Nanobody substitutions against an HPr family protein

The target is an HPr family phosphocarrier protein from Lentisphaerota, possibly a single domain of it.

Target sequence: MASSKVRVRNPKGIHVRPAGLIVSSIKDYEGKVEVVGREGKRASLQSVLSLLSLGLAEGDEVTVEVDGPDAEKVCEELSELFARHFDFPQQ

The site is largely helical, with hydrophobic L21, V74, L78 and L81 among polar S25 and charged E77, E80 and R84. The binder is a 115-residue nanobody, numbered sequentially along its chain.

Starting binder: QVQLVESGGGLVQAGGSLRLSCAASGFTFSSHAMYWYRQAPGKEREWVAAIFQYLKLTEYADSVKGRFTISRDNAKNTVYLQMNSLKPEDTAVYYCYVYPSSEYWGQGTQVTVSA

A model of the two together, with the target as the first chain:
Amino acid sequence: MASSKVRVRNPKGIHVRPAGLIVSSIKDYEGKVEVVGREGKRASLQSVLSLLSLGLAEGDEVTVEVDGPDAEKVCEELSELFARHFDFPQQ
Amino acid sequence: QVQLVESGGGLVQAGGSLRLSCAASGFTFSSHAMYWYRQAPGKEREWVAAIFQYLKLTEYADSVKGRFTISRDNAKNTVYLQMNSLKPEDTAVYYCYVYPSSEYWGQGTQVTVSA
Repeated sequence: MASSKVRVRNPKGIHVRPAGLIVSSIKDYEGKVEVVGREGKRASLQSVLSLLSLGLAEGDEVTVEVDGPDAEKVCEELSELFARHFDFPQQ
Repeated sequence: QVQLVESGGGLVQAGGSLRLSCAASGFTFSSHAMYWYRQAPGKEREWVAAIFQYLKLTEYADSVKGRFTISRDNAKNTVYLQMNSLKPEDTAVYYCYVYPSSEYWGQGTQVTVSA
């Protein structure tokens, strides 16, 4: 089991597009991946709807928990996705 | 200490291609995801592409999807960005990056795409 704490930096939070990308990134992973949001609410990363239910907004802290092969490194790679800036302003 | 040295930029006409390289040292390259960012004058640095080591996938910003390809050679500690069908809006300084080390940005490599 590995875990890492990261802060959401995307201006629009973890909406359906970043959530879908995150869930897709682990579709072939042979381990369990969960995230813990505000007030200890938990979501499985095997479900876009579960992840969206956390309502993660810019500035929110997320704990990424991974239990499986290469858990520490997978946890680090997933943490980057939650911290990634997906929505850049277009003029 | 971590060093990232970008090269391969230049002046190219719209529709052309360039291949960027980033030589990495000072960390275990093969155990880290690698990223390309770019920064146009007066704009914030924006993410372009990622190549994950453990999740075994690549990702691209929508603006470059289908035109750019990220790859890596772990034996040479090098990450690449193949840029095809270049457009003037691709003009920027291109940086490689390793997460979470934001203090180790090099000078980047300039890509200029003329109409």

No assay stands behind what follows: both the structures and the rankings are computed. Each mutant is made from, and compared with, the best design so far, called the working design.

1. Problem: Binder A33 in CDR1 packs against target E77. What follows from A to S at position 33? Solution: The mutant ranks lower and is set aside. Serine only grazes E77, and binder E59 loses its salt bridge to target R84. The hydroxyl may be a poor exchange for alanine's compact, nonpolar contact.

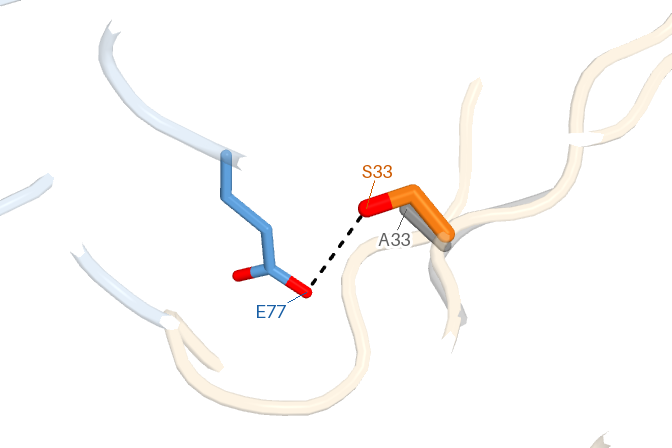
A to S at position 33 beside target E77, with the old side chain gray, the new one orange and target residues blue. Here and below, any dashes link polar atoms that lie close in one sampled model; the text counts only contacts that most of the models share.

2. Problem: Binder P100 in CDR3 lightly brushes target E76. How does P to R at position 100 fare? Solution: The substitution is predicted to be damaging. Arginine finds no lasting partner, despite the nearby acid, and the binder shifts. Binder H32 and Y37 gain hydrogen bonds, but Y35, Y54 and E59 each lose a contact. Proline may have been helping to shape the loop.

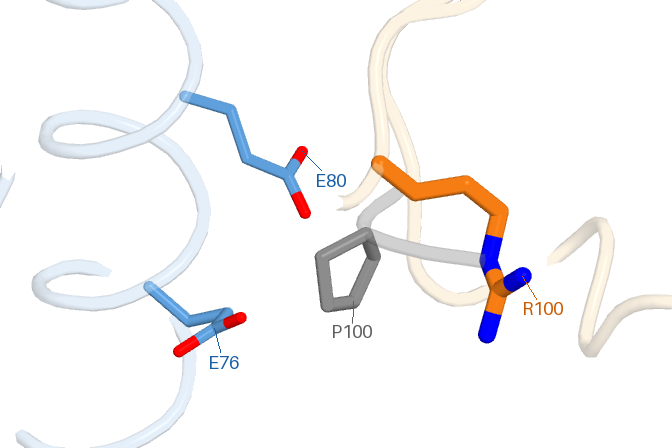
P to R at position 100, with target E76 and E80.

3. Problem: Binder Y54 in CDR2 packs against target D70, K73 and E77, and its backbone hydrogen-bonds to E77. What does Y to R at position 54 do? Solution: It ranks far lower, and the working design stands. The complex cannot be modelled reliably, so there are no new contacts to interpret. Perhaps a flexible cation cannot replace a flat ring lying along target K73.

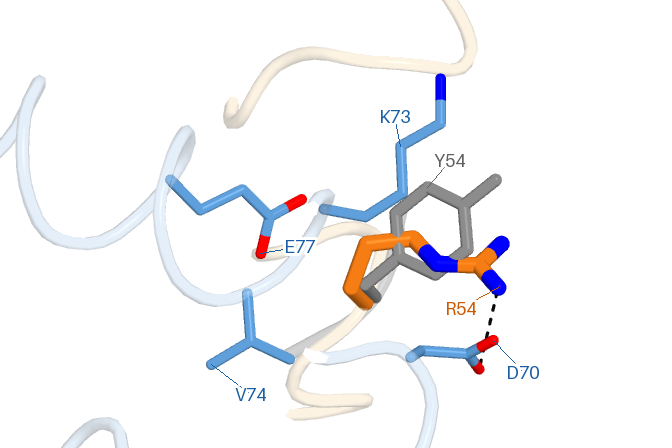
Y to R at position 54, with target D70, K73, V74 and E77.

4. Problem: In CDR2, binder Q53 hydrogen-bonds through its backbone to target E77, while binder E59 packs on target L21 and pairs with R84. What comes of Q to Y at position 53 with E to D at position 59? Solution: The pair ranks lower and is dropped. The backbone bond and L21 contact survive, but the salt bridge does not. Aspartate may be too short to reach R84, although the tyrosine could also contribute.

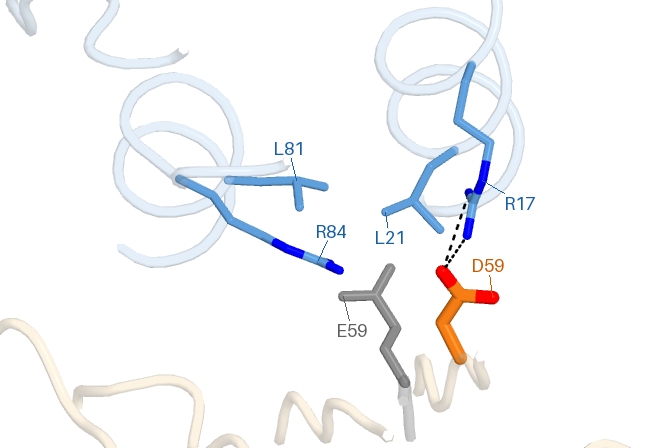
E to D at position 59, with target R17, L21, L81 and R84.

5. Problem: In CDR2, binder A50 just reaches target R84, and binder Q53 makes its backbone bond to target E77. How do A to M at position 50 and Q to R at position 53 fare together? Solution: They are predicted to be severely damaging. No trustworthy binding arrangement emerges. Methionine might crowd a small space, or arginine might disturb CDR2, but their effects cannot be separated.

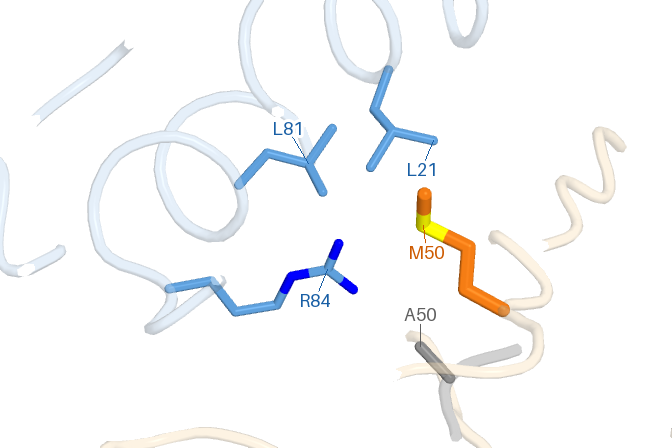
A to M at position 50, with target L21, L81 and R84.

6. Problem: Binder E59 touches target L21 and forms a salt bridge with R84. What is the effect of E to F at position 59? Solution: This mutant ranks lower, leaving the starting design in place. The ring packs on target L21 and L81, but the salt bridge disappears and the binder moves. Added hydrophobic contact apparently fails to make up for a long, polar side chain.

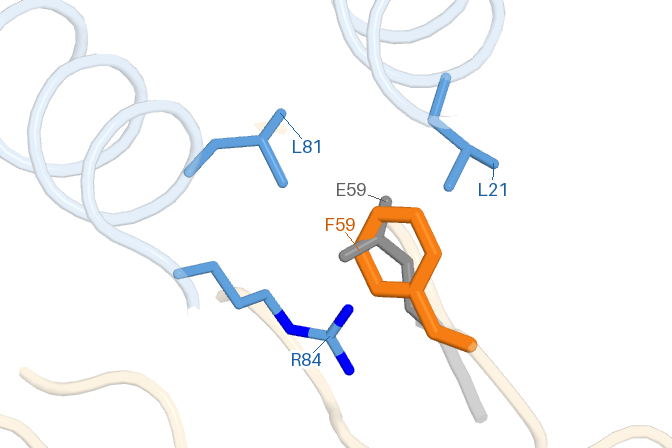
E to F at position 59, with target L21, L81 and R84.

7. Problem: Binder L57 in CDR2 rests against target S25. What happens with L to K at position 57? Solution: The substitution is predicted to be advantageous and enters the working design. Lysine packs on target S24 and S25 and forms a salt bridge with D28. The binder resettles, with its H32 bonding to target E80 and its F52 reaching S25, while its E59 gives up the bridge to R84. A polar side chain probably suits this polar patch better than leucine, though the movement makes it hard to credit any one contact.

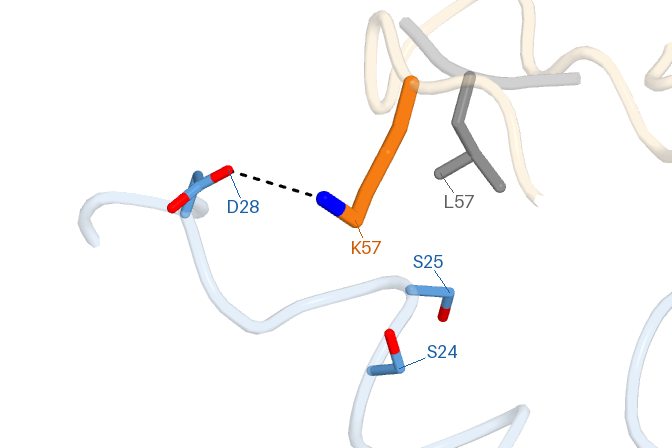
L to K at position 57, with target S24, S25 and D28.

8. Problem: Binder S101 and S102 in CDR3 make no consistent contact with the target. What results from S to G at position 101 with S to E at position 102? Solution: The mutant ranks far higher, and both substitutions join K57 in the working design. Glycine merely skims target R9, and the glutamate has no stable partner. Elsewhere, binder Y97 gains a hydrogen bond to target R84, and binder E103 gains one to the backbone of target H85. The benefit seems indirect, perhaps a loop shape that presents these neighbours better, and neither substitution can claim it alone.

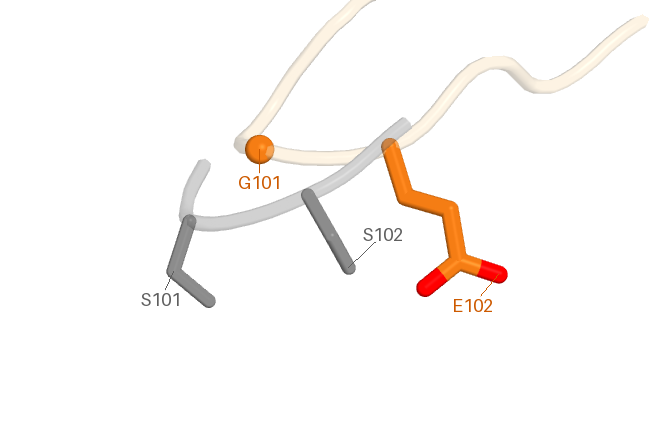
S to G at position 101 and S to E at position 102, with no target residue near enough to draw.

9. Problem: Binder Q53 and Y54 both make backbone bonds to target E77, and Y54 now packs on target K73, V74 and E77. Where do Q to F at position 53 and Y to F at position 54 leave the design? Solution: It ranks lower, so neither is kept. All these contacts persist and therefore do not explain the decline. Removing two polar groups may leave the loop less suited to its charged surroundings.

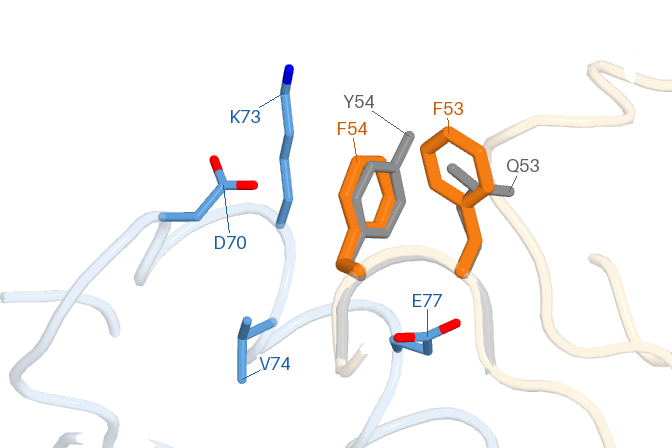
Y to F at position 54 and Q to F at position 53, with target D70, K73, V74 and E77.

10. Problem: Binder Y35 in CDR1 packs on target R84, and binder Q53 has its backbone bond to target E77. What follows from Y to W at position 35 with Q to E at position 53? Solution: The pair is predicted to be tolerated, ranking about level, and the working design is unchanged. Tryptophan adds target L21 and L81 to the R84 contact, while binder E59 loses L21. The larger ring may simply redistribute packing. Glutamate keeps the backbone bond, which needs no particular side chain.

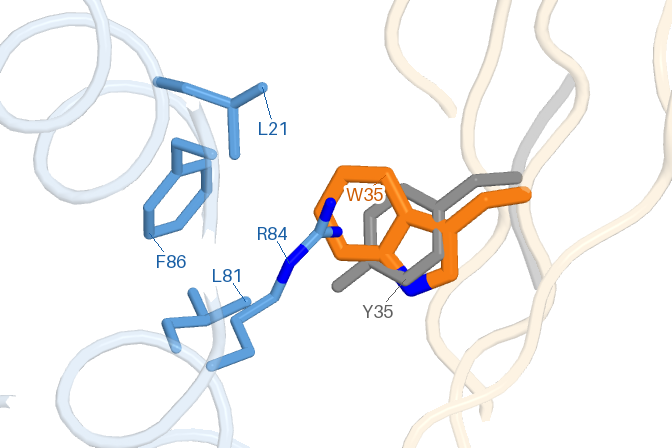
Y to W at position 35, with target L21, L81, R84 and F86.

11. Problem: Binder K57 packs on target S25 and D28, pairing with the latter. Binder Y99 in CDR3 hydrogen-bonds to target R9 and packs on E80, A83 and R84. How do K to L at position 57 and Y to K at position 99 fare? Solution: They rank far lower and are discarded. Leucine retains only S25, lysine holds no lasting contact, and the binder shifts, breaking its H32 bond to target E80. Leucine was already the poorer choice at 57, and losing the broad tyrosine contact likely adds to the cost.

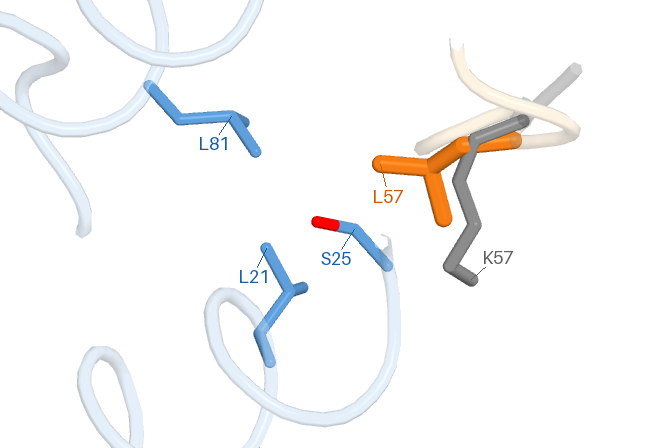
K to L at position 57, with the old binder laid onto the new pose and target L21, S25 and L81.

12. Problem: Binder A33 now only grazes target E77, as binder G101 does target R9. What comes of A to Q at position 33 with G to W at position 101? Solution: The prediction is heavy damage. Glutamine hydrogen-bonds to the backbone of target E77 and to E80, but binder H32 loses its own bond to E80. Tryptophan finds no steady partner. Glutamine may displace an existing interaction, or tryptophan may disfavor the loop shape that glycine allows.

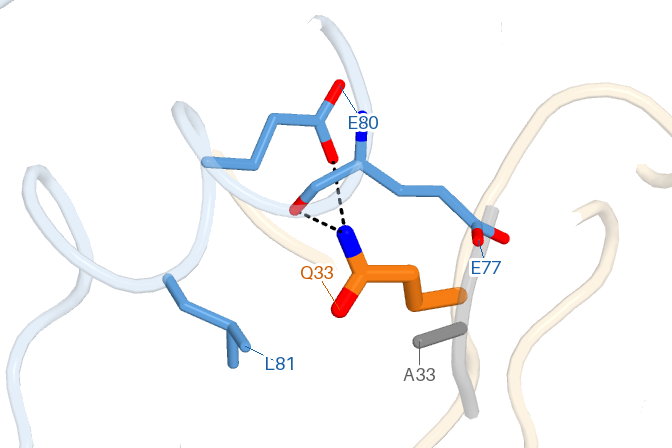
A to Q at position 33, with target E77, E80 and L81.

13. Problem: Binder Y54 covers target K73, V74 and E77, while binder Y99 bonds to target R9 and covers E80, A83 and R84. What do Y to L at position 54 and Y to L at position 99 do? Solution: This mutant falls far below the working design. L54 keeps the backbone bond to E77 but loses V74, and L99 keeps its packing but cannot bond to R9. Binder K57 and E59 also shed contacts. Leucine plausibly lacks the reach and hydroxyl of tyrosine at one or both positions.

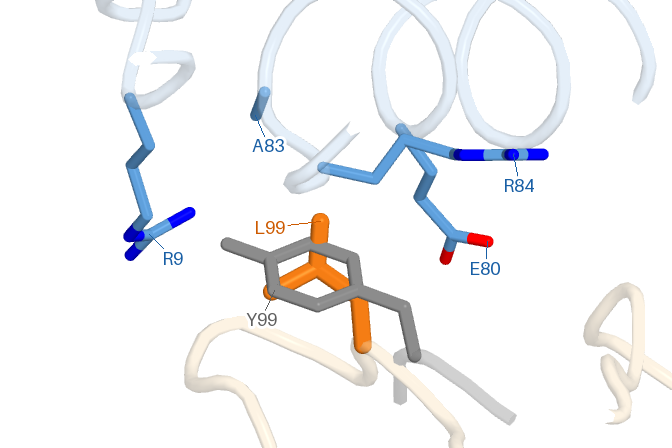
Y to L at position 99, with target R9, E80, A83 and R84.

14. Problem: Binder Y97 in CDR3 hydrogen-bonds to target R84 and packs on R84 and F88. Binder Y99 bonds to target R9 and packs on E80, A83 and R84. What about Y to F at position 97 with Y to L at position 99? Solution: The combination ranks lower and is not adopted. Both hydrogen bonds vanish, along with packing on F88 and A83. This suggests that the hydroxyls help engage the target's arginines, without showing which matters more.

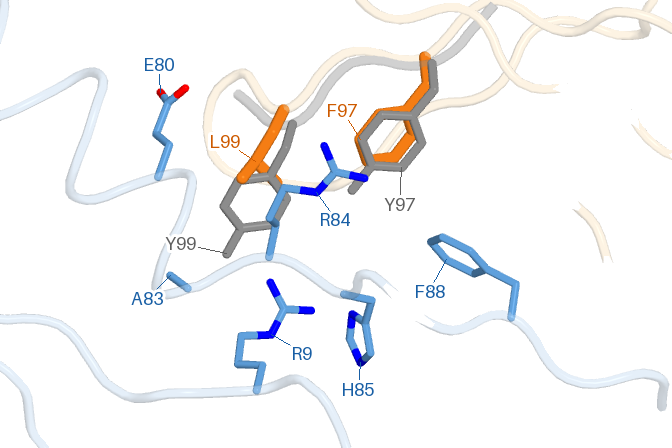
Y to L at position 99 and Y to F at position 97, with target R9, E80, A83, R84, H85 and F88.

15. Problem: Binder E103 in CDR3 forms a salt bridge with target R9, packs on H85, and hydrogen-bonds to that histidine's side chain and backbone. How does E to F at position 103 fare? Solution: On its own, it is predicted to be strongly damaging. Phenylalanine keeps only the packing on H85, and binder Y97 also loses its bond to target R84. The carboxylate appears to anchor a polar network that a ring cannot sustain.

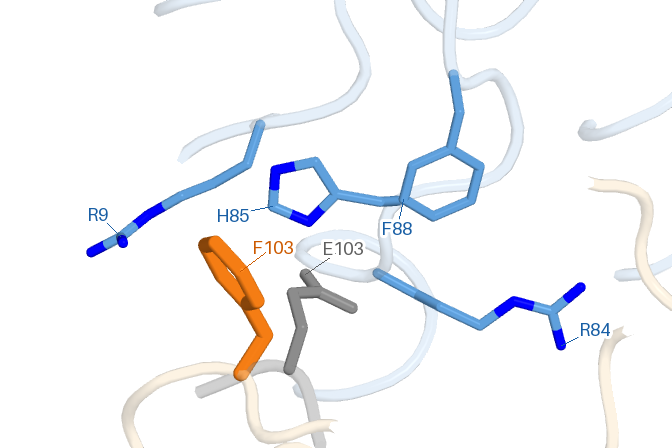
E to F at position 103, with target R9, R84, H85 and F88.

16. Problem: Binder H32 in CDR1 hydrogen-bonds to target E80, and binder F52 in CDR2 packs on target L21, S25, E77 and L81. What results from H to Y at position 32 with F to L at position 52? Solution: The mutant ranks far lower and is set aside. Tyrosine touches E80 without bonding, and leucine reaches only S25 and L81. Binder Y97 and E103 each lose a hydrogen bond too. Either the missing E80 bond or the reduced packing could unsettle the wider interface.

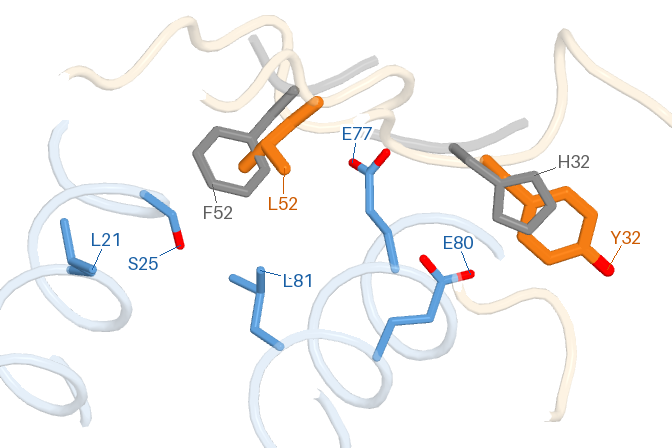
F to L at position 52 and H to Y at position 32, with target L21, S25, E77, E80 and L81.

17. Problem: Binder K57 packs on target S25 and D28 and makes a salt bridge with D28. What is the effect of K to S at position 57? Solution: It is predicted to be tolerated, with essentially the same rank, and lysine stays. Serine hydrogen-bonds to the backbone of target S25, while binder E59 loses its bond to target S24. The salt bridge is thus dispensable, suggesting that polarity matters more here than charge.

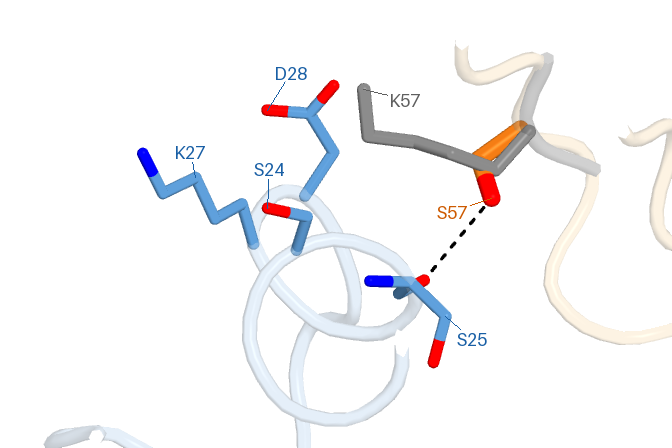
K to S at position 57, with target S24, S25, K27 and D28.

The best design overall is mutant 8, carrying L to K at position 57, S to G at position 101 and S to E at position 102. It ranks far higher than the start, and its interface is predicted with confidence.

Final binder: QVQLVESGGGLVQAGGSLRLSCAASGFTFSSHAMYWYRQAPGKEREWVAAIFQYLKKTEYADSVKGRFTISRDNAKNTVYLQMNSLKPEDTAVYYCYVYPGEEYWGQGTQVTVSA

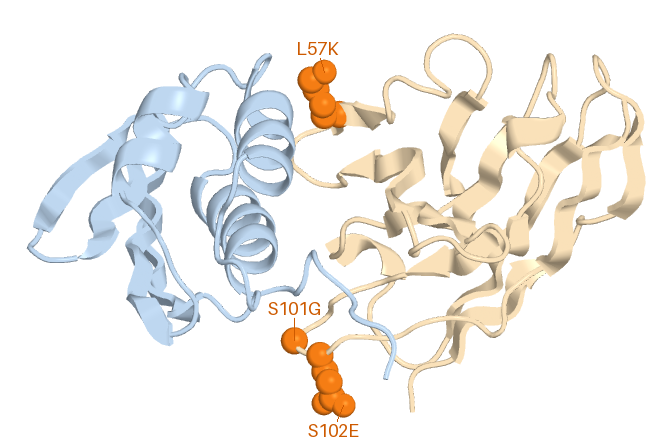
The whole final complex, with the target pale blue, the binder pale orange and side chains that differ from the start as orange spheres.

Against this target, the predictions favor a binder whose CDR2 lies along the helices, with backbone bonds from positions 53 to 55 to target E77. They favor tyrosine at 54, phenylalanine at 52 over target L21 and L81, and a polar residue, lysine or serine, at 57 beside target S25. Binder L55 adds hydrophobic packing on target V74 and L78, though it is never varied.

In CDR3, they favor glutamate at 103 facing target R9 and H85, with glycine and glutamate together at 101 and 102. Tyrosines at 97 and 99 bond to the target's arginines, and histidine at 32 bonds to target E80. The evidence for these three, as for position 52, comes only from paired substitutions.

The predictions disfavor serine at 33, arginine at 54 or 100, leucine at 57, and phenylalanine at 59 or 103. Extra packing does not reliably raise the rank, especially when it costs a polar interaction.